Interviewer: The target is replicator initiation protein, with this sequence: MTVIFKEIEAFNKGHRDSIFILKSSLNKIKRGHSMLEVGTLGVLVVDSPQKTHEYIDMVNKHGEDYALGIILGYPPECVLSFTRATLSERKHFGNLSAGSFSFMCPEELKDYAVNYMKDRYGLESQFII

The starting binder is a nanobody: QVQLVETGGGLVQPGGSLRLSCTASGFTFSDSTMNWVRQAPGKGLEWLSSINDIGSATLYADSVKGRFTISRDNAKNTLYLQMNSLQPDDTAVYFCAKVDRRYISPLIEYWGQGTQVTVSS

Co-folded model of the target and the binder:
């Protein structure tokens, strides 16, 4: 069964240090945490206050799109590509899933992202347009 | 405000068929990847199927592949799920879901109460 709450499960087990979830799902967090609201419906949940400072510093230097991707541990070139893309361009991005990670990635970076997730996390990936 | 309204559920015998509909408002439906998910009694949400914004690409969970068909009509802001060969394990509340792609980590949203499907032997 595919579990939509894989990020929450991984965070509660200590397998993820940072996750991005709906505000309505906060009651499922069972571990000490800090959080920051992102937009109307989303929250960044992190395992320490130091991570909130890192996020805020990155927002100030590089913007929220960059900061969110980096703090969540996504491949840096995918984060940069997403940050530089217009909204129109972003709708042609695919989705890469690996373990509890799920992020948008342009098709031309698919092989880079697959290798990054394997090298950094030991995870196999699935890519969908 | 995003609004998704699921209809078409009901009681069916094993081997039966149902067609679910989801009418969308409050966002540009034709720009969104759409999904069907379900929740069986006492269990978590299960992803079933995705369809891209123009309907040219679809994906299915192994548990429903070959039995369920996702489709969309962008002129009517409506998402569909044709369900064939229904089994008792398909009993659940079915939700359509909008994916929020404004962030690099897409949020899967669902709204409304869903529609109940019950497959009884």

Where does it sit on the target?

Designer: Its CDR3 loop lies on a largely hydrophobic surface that includes target F20, L68, Y74, F82 and M104. CDR1 reaches target K91, and CDR2 meets I128 near the target's C-terminus. Numbering is sequential along each chain and follows no antibody scheme. Both the structures and the changes in binding are computed, not measured.

Interviewer: Call the best design at each point the parent sequence. What does T33F do?

Designer: It is predicted to be beneficial. In CDR1, T33 has no stable contact, whereas phenylalanine rests against target I128 and I129. Binder N52 also gains contact with both and hydrogen-bonds to the I129 backbone. The larger ring probably reaches a hydrophobic patch that threonine cannot. T33F enters the parent sequence.

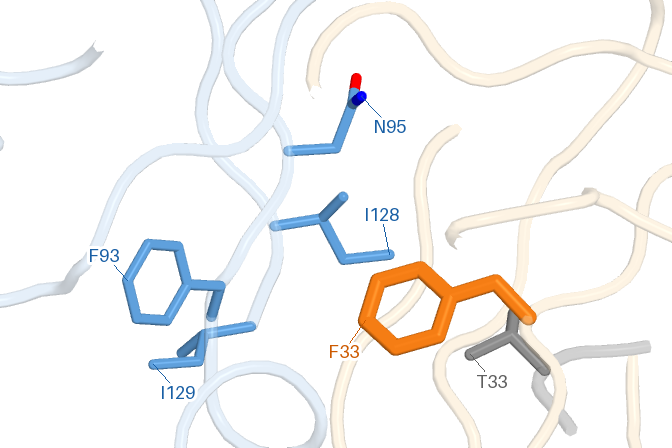
T33F is shown with the old side chain gray, the new one orange, and target F93, N95, I128 and I129 blue. The close-ups each come from a single predicted structure, whose polar contacts are dashed; the text follows the consensus of the predictions, so the two can differ.

Interviewer: What about F33L+S56F?

Designer: That pair is predicted to be deleterious. Leucine loses the ring's contacts with target I128 and I129, and binder N52 loses its packing against I128. In CDR2, S56 only grazes target I129, and F56 finds no lasting partner. Hydrophobicity alone may be insufficient at 33, though either edit could be responsible.

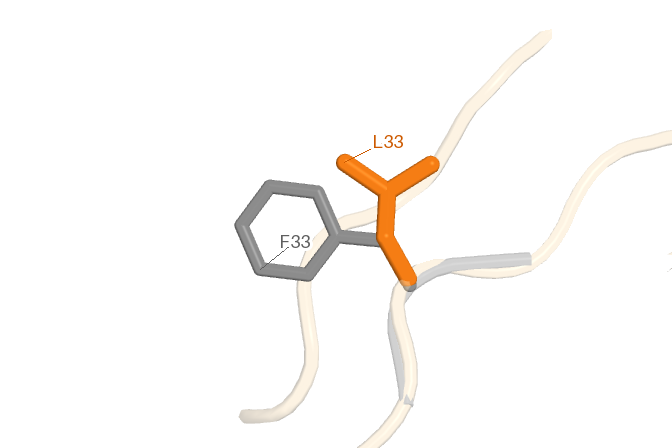
F33L is shown with the old binder laid onto the new pose.

Interviewer: And F33T+S56D+D100S?

Designer: This mutant is predicted to be strongly deleterious. The binder shifts, and its residues 33 and 52 lose their contacts with target I128 and I129. D56 makes no stable contact, nor does CDR3 position 100 before or after. Undoing T33F plausibly explains part of the loss.

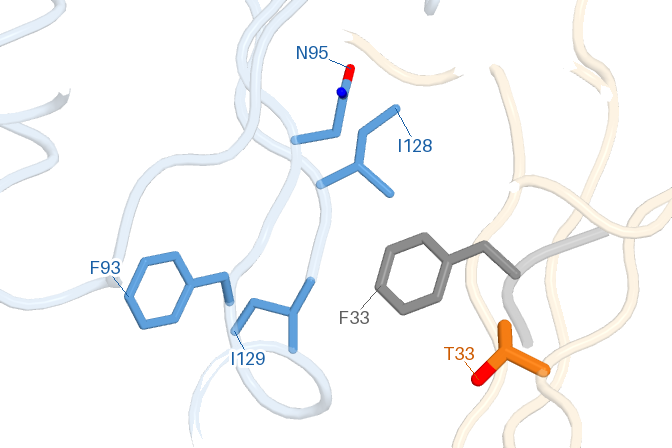
F33T is shown near target F93, N95, I128 and I129.

Interviewer: How does R101G+Y103M+I104L fare in CDR3?

Designer: It is predicted to be strongly deleterious. In the parent sequence, R101 hydrogen-bonds to the target F93 backbone, and Y103 lies against target F20, V38 and L68. Binder I104 fits among target G69, Y74, V79 and F82, with a backbone hydrogen bond to target M104. The mutant cannot be placed reliably, so its contacts are unknown and no single edit can be blamed.

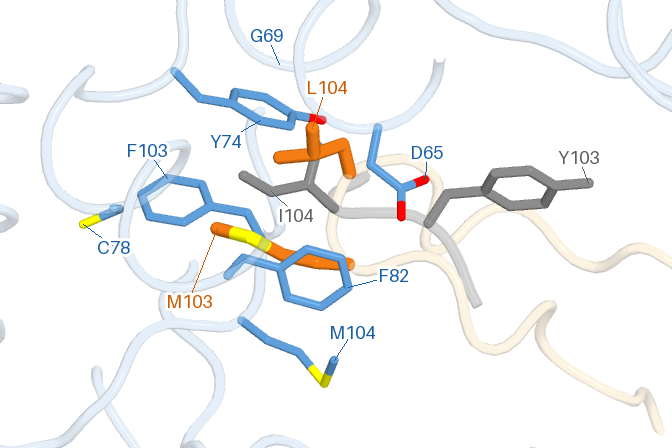
I104L and Y103M are shown with target residues including G69, Y74, F82 and M104.

Interviewer: What happens with L59F+P106W?

Designer: The combination is predicted to be deleterious. In CDR2, F59 keeps target I128 and adds I129. In CDR3, P106 touches target F103 and M104, while tryptophan touches N95, S102 and M104 and makes a backbone hydrogen bond with S102. Binder R101 also gains a bond to the target R90 backbone. However, binder F33 and N52 lose target I128, and N52 loses its hydrogen bond, which may outweigh the gains.

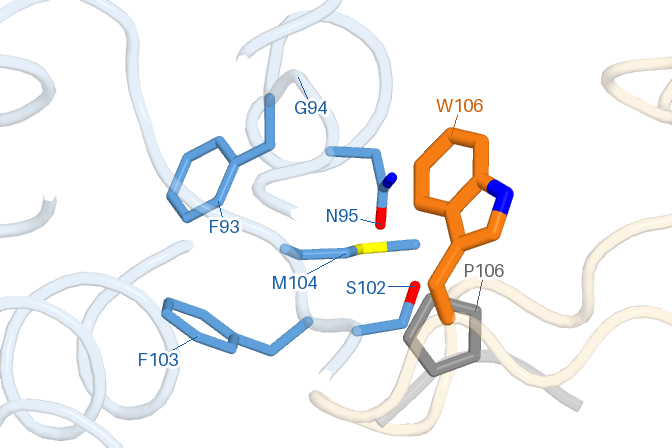
P106W is shown with target residues including N95, S102, F103 and M104.

Interviewer: And R101G alone?

Designer: By itself, it is predicted to be strongly deleterious. Glycine removes the side chain that bonds to the target F93 backbone and leans on target M104, and it may also loosen the loop. No dependable pose emerges. This edit could have been enough to undermine the earlier triple mutant.

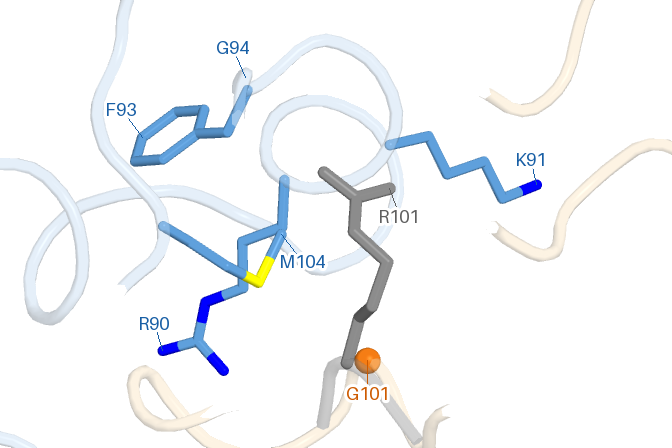
R101G is shown near target R90, K91, F93, G94 and M104.

Interviewer: What about its neighbor, with R102D?

Designer: R102D is predicted to be strongly deleterious, and the binder's placement becomes uncertain. The arginine only skims target L41, D65, F82 and R90, so its contacts do not explain the size of the effect.

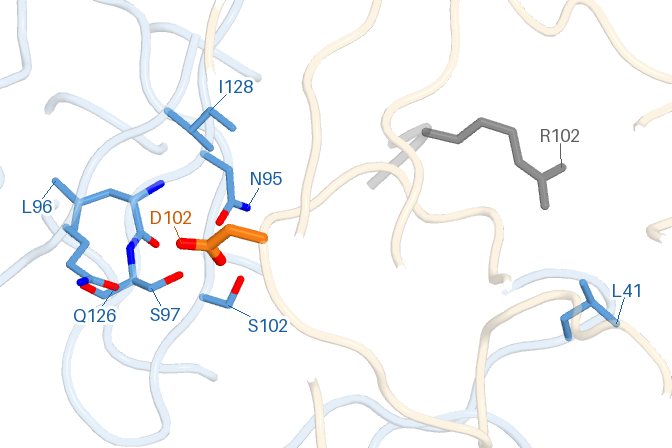
R102D is laid onto the earlier pose, with target residues including L41, N95, S102 and I128.

Interviewer: Suppose it comes as F33T+A57S+R102D?

Designer: That mutant is also predicted to be strongly deleterious, with no trustworthy pose. It removes the ring that meets target I128 and I129 and alters CDR2 residue A57, which touches I128. Both F33T and R102D are already disfavored, so this says little about A57S.

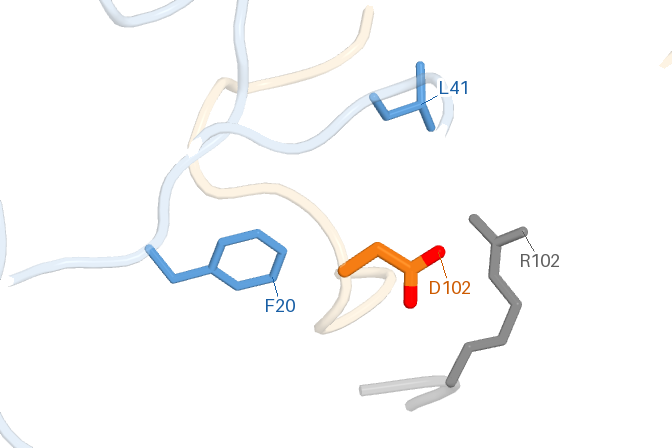
R102D is laid onto the earlier pose, near target F20 and L41.

Interviewer: What does L107P do?

Designer: It is predicted to be strongly deleterious. This CDR3 leucine covers target F20, I21, L22 and L41, all hydrophobic. Proline has less reach and restricts the backbone, either of which could explain why the mutant has no clear placement.

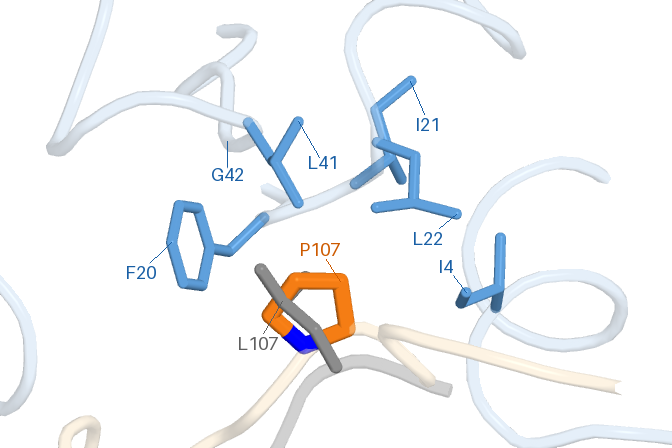
L107P is shown with target residues including F20, I21, L22 and L41.

Interviewer: And I108G?

Designer: This edit is predicted to be strongly deleterious and leaves the pose unresolved. Binder I108 merely brushes target L22, so lost contact is a poor explanation. The isoleucine may instead support the shape of CDR3.

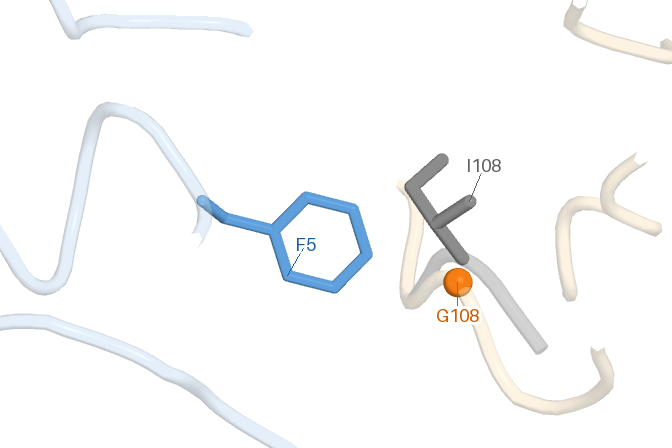
I108G is shown near target F5.

Interviewer: How about S105P?

Designer: Proline there is predicted to be strongly deleterious. In CDR3, S105 nestles against target F20 and Y74 and hydrogen-bonds to Y74. Proline has neither a hydroxyl nor a backbone NH, so it probably loses that bond, although the mutant's pose is too uncertain to tell.

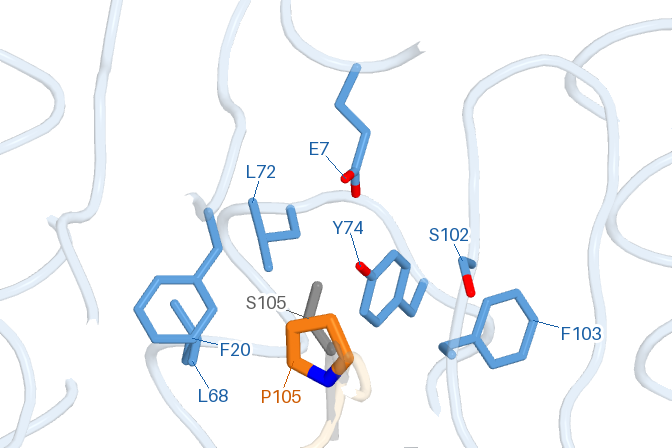
S105P is shown with target residues including F20, L68, L72 and Y74.

Interviewer: What comes of S50F+A57M in CDR2?

Designer: Together they are predicted to be deleterious. Methionine extends alanine's contact with target I128 to I129, but F50 has no stable partner where serine lightly touched I128. Binder F33 loses both target isoleucines, and N52 loses I128. The added bulk may displace existing packing.

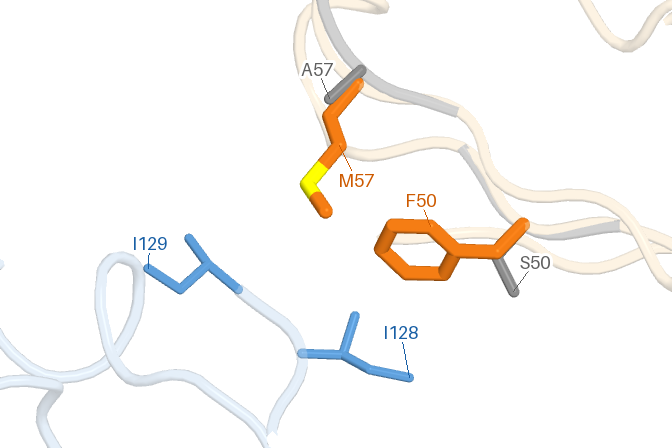
A57M and S50F are shown near target I128 and I129, with the old binder laid onto the new pose.

Interviewer: What about Y103W?

Designer: It is predicted to be strongly deleterious, and no reliable complex results. The tyrosine fits against target F20, V38 and L68. Tryptophan is also aromatic, but it is wider and lacks the hydroxyl, so it may not suit that space.

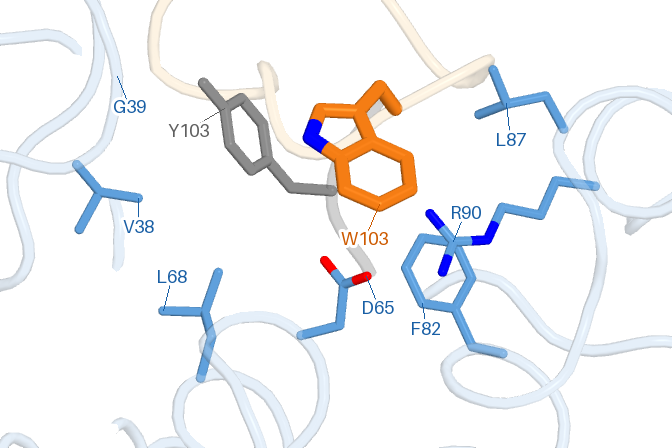
Y103W is laid onto the earlier pose, with target residues including V38, D65, L68 and F82.

Interviewer: And S56D+R102D?

Designer: The pair is predicted to be strongly deleterious, with the pose again in doubt. Both original residues make only glancing contacts, S56 with target I129. R102D is so costly alone that the part played by S56D is unclear.

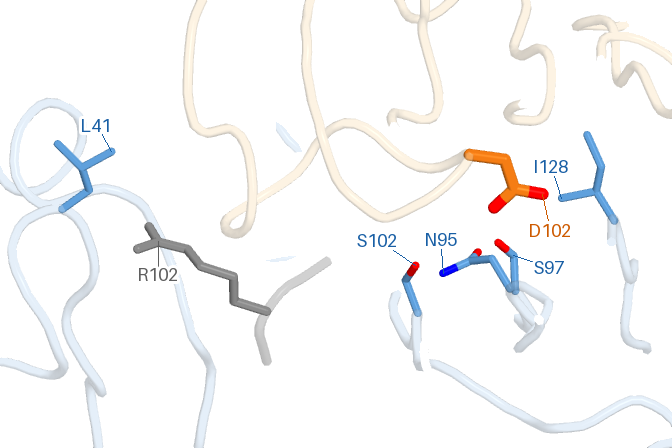
R102D is laid onto the earlier pose, near target L41, N95, S97, S102 and I128.

Interviewer: How does I51F+R102F+I104V turn out?

Designer: It is predicted to be strongly deleterious and cannot be positioned with confidence. I51 in CDR2 only grazes target I128, and binder R102 is similarly peripheral. Valine may underfill the space that binder I104 occupies among target Y74, V79 and F82, but the three effects cannot be separated. The parent sequence still carries only T33F.

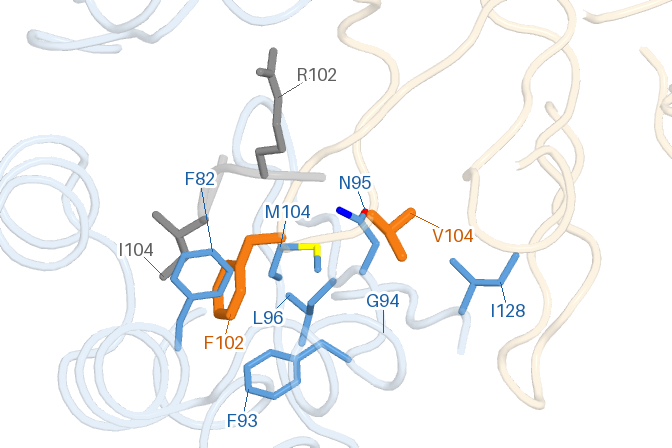
I104V and R102F are laid onto the earlier pose, with target residues including F82, F93 and M104.

Interviewer: What does D53W+A57S do?

Designer: This CDR2 pair is predicted to be beneficial. D53 has no stable contact, whereas tryptophan lies against target H92. Serine trades alanine's contact with target I128 for packing on I129 and a hydrogen bond to its backbone. Binder Y110 loses target F5. Ring-to-ring packing and a small hydrogen-bond donor could each help, and both edits join the parent sequence.

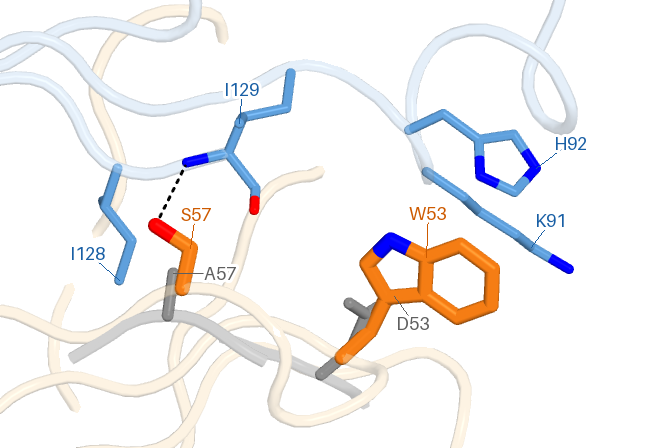
A57S and D53W are shown near target K91, H92, I128 and I129.

Interviewer: And V99E+R102E+E109D in CDR3?

Designer: The trio is predicted to be beneficial and is carried forward. V99 has no lasting contact, but glutamate hydrogen-bonds to target N95, whose amide can both donate and accept. Binder R101 now bonds to N95 too, and F33 packs against it. E102 only skims target F82 and R90, and D109, like E109, grazes target L22 and L41.

The network around target N95 is a plausible cause, though no edit is isolated. Position 102 evidently need not be positive in this setting, so the trouble with R102D may involve aspartate's shape or the surrounding sequence.

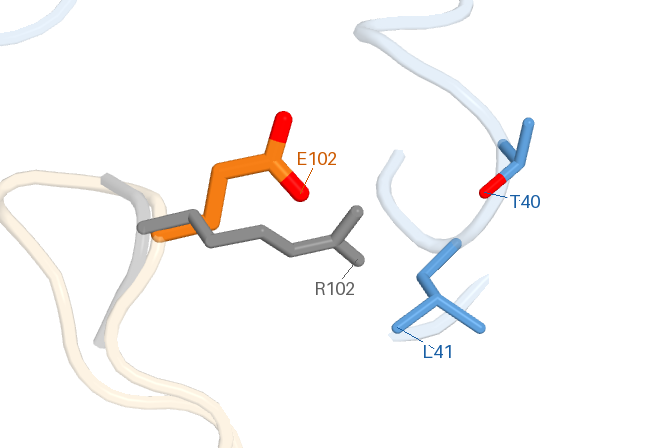
R102E is shown near target T40 and L41.

Interviewer: What happens with F33V?

Designer: It is predicted to be strongly deleterious. Phenylalanine now spans target N95 and I128, and valine holds neither, probably because it is too short. Binder S57 gains contact with target I128 but loses its hydrogen bond to the I129 backbone. F33 stays.

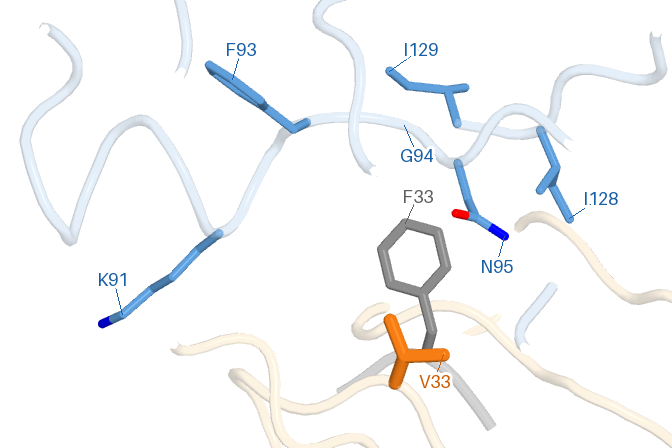
F33V is shown with target residues including F93, N95, I128 and I129.

Interviewer: Which design is best overall?

Designer: It carries T33F+D53W+A57S+V99E+R102E+E109D, a set predicted to be strongly beneficial relative to the start, with a confidently modelled interface. Its sequence is: QVQLVETGGGLVQPGGSLRLSCTASGFTFSDSFMNWVRQAPGKGLEWLSSINWIGSSTLYADSVKGRFTISRDNAKNTLYLQMNSLQPDDTAVYFCAKEDREYISPLIDYWGQGTQVTVSS

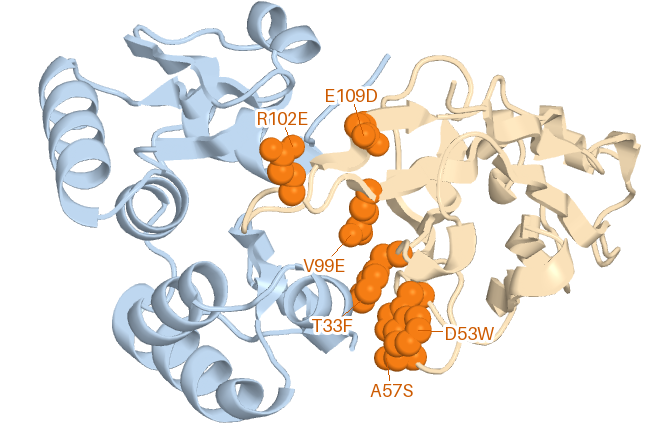
The final complex is shown with the target pale blue, the binder pale orange, and side chains that differ from the start as orange spheres.

Interviewer: What does this target want from a binder?

Designer: The predictions favor a closely fitted CDR3. That means tyrosine at 103 against target F20, V38 and L68, isoleucine at 104 against target Y74, V79 and F82, and leucine at 107 over target F20, I21 and L22. Serine at 105 bonds to target Y74, and arginine at 101 bonds to target F93 and N95.

Around that core, they favor phenylalanine at 33, reaching target N95 and I128. On the evidence of combined edits, they also favor a large aromatic at 53 for target H92, a small hydroxyl at 57 for the target I129 backbone, and glutamate at 99 for target N95.

They disfavor glycine at binder 101 or 108, proline at 105 or 107, aspartate at 102, tryptophan at 103 and smaller side chains at 33. Extra bulk also appears unhelpful when its new contacts come at the expense of packing on the target's C-terminus.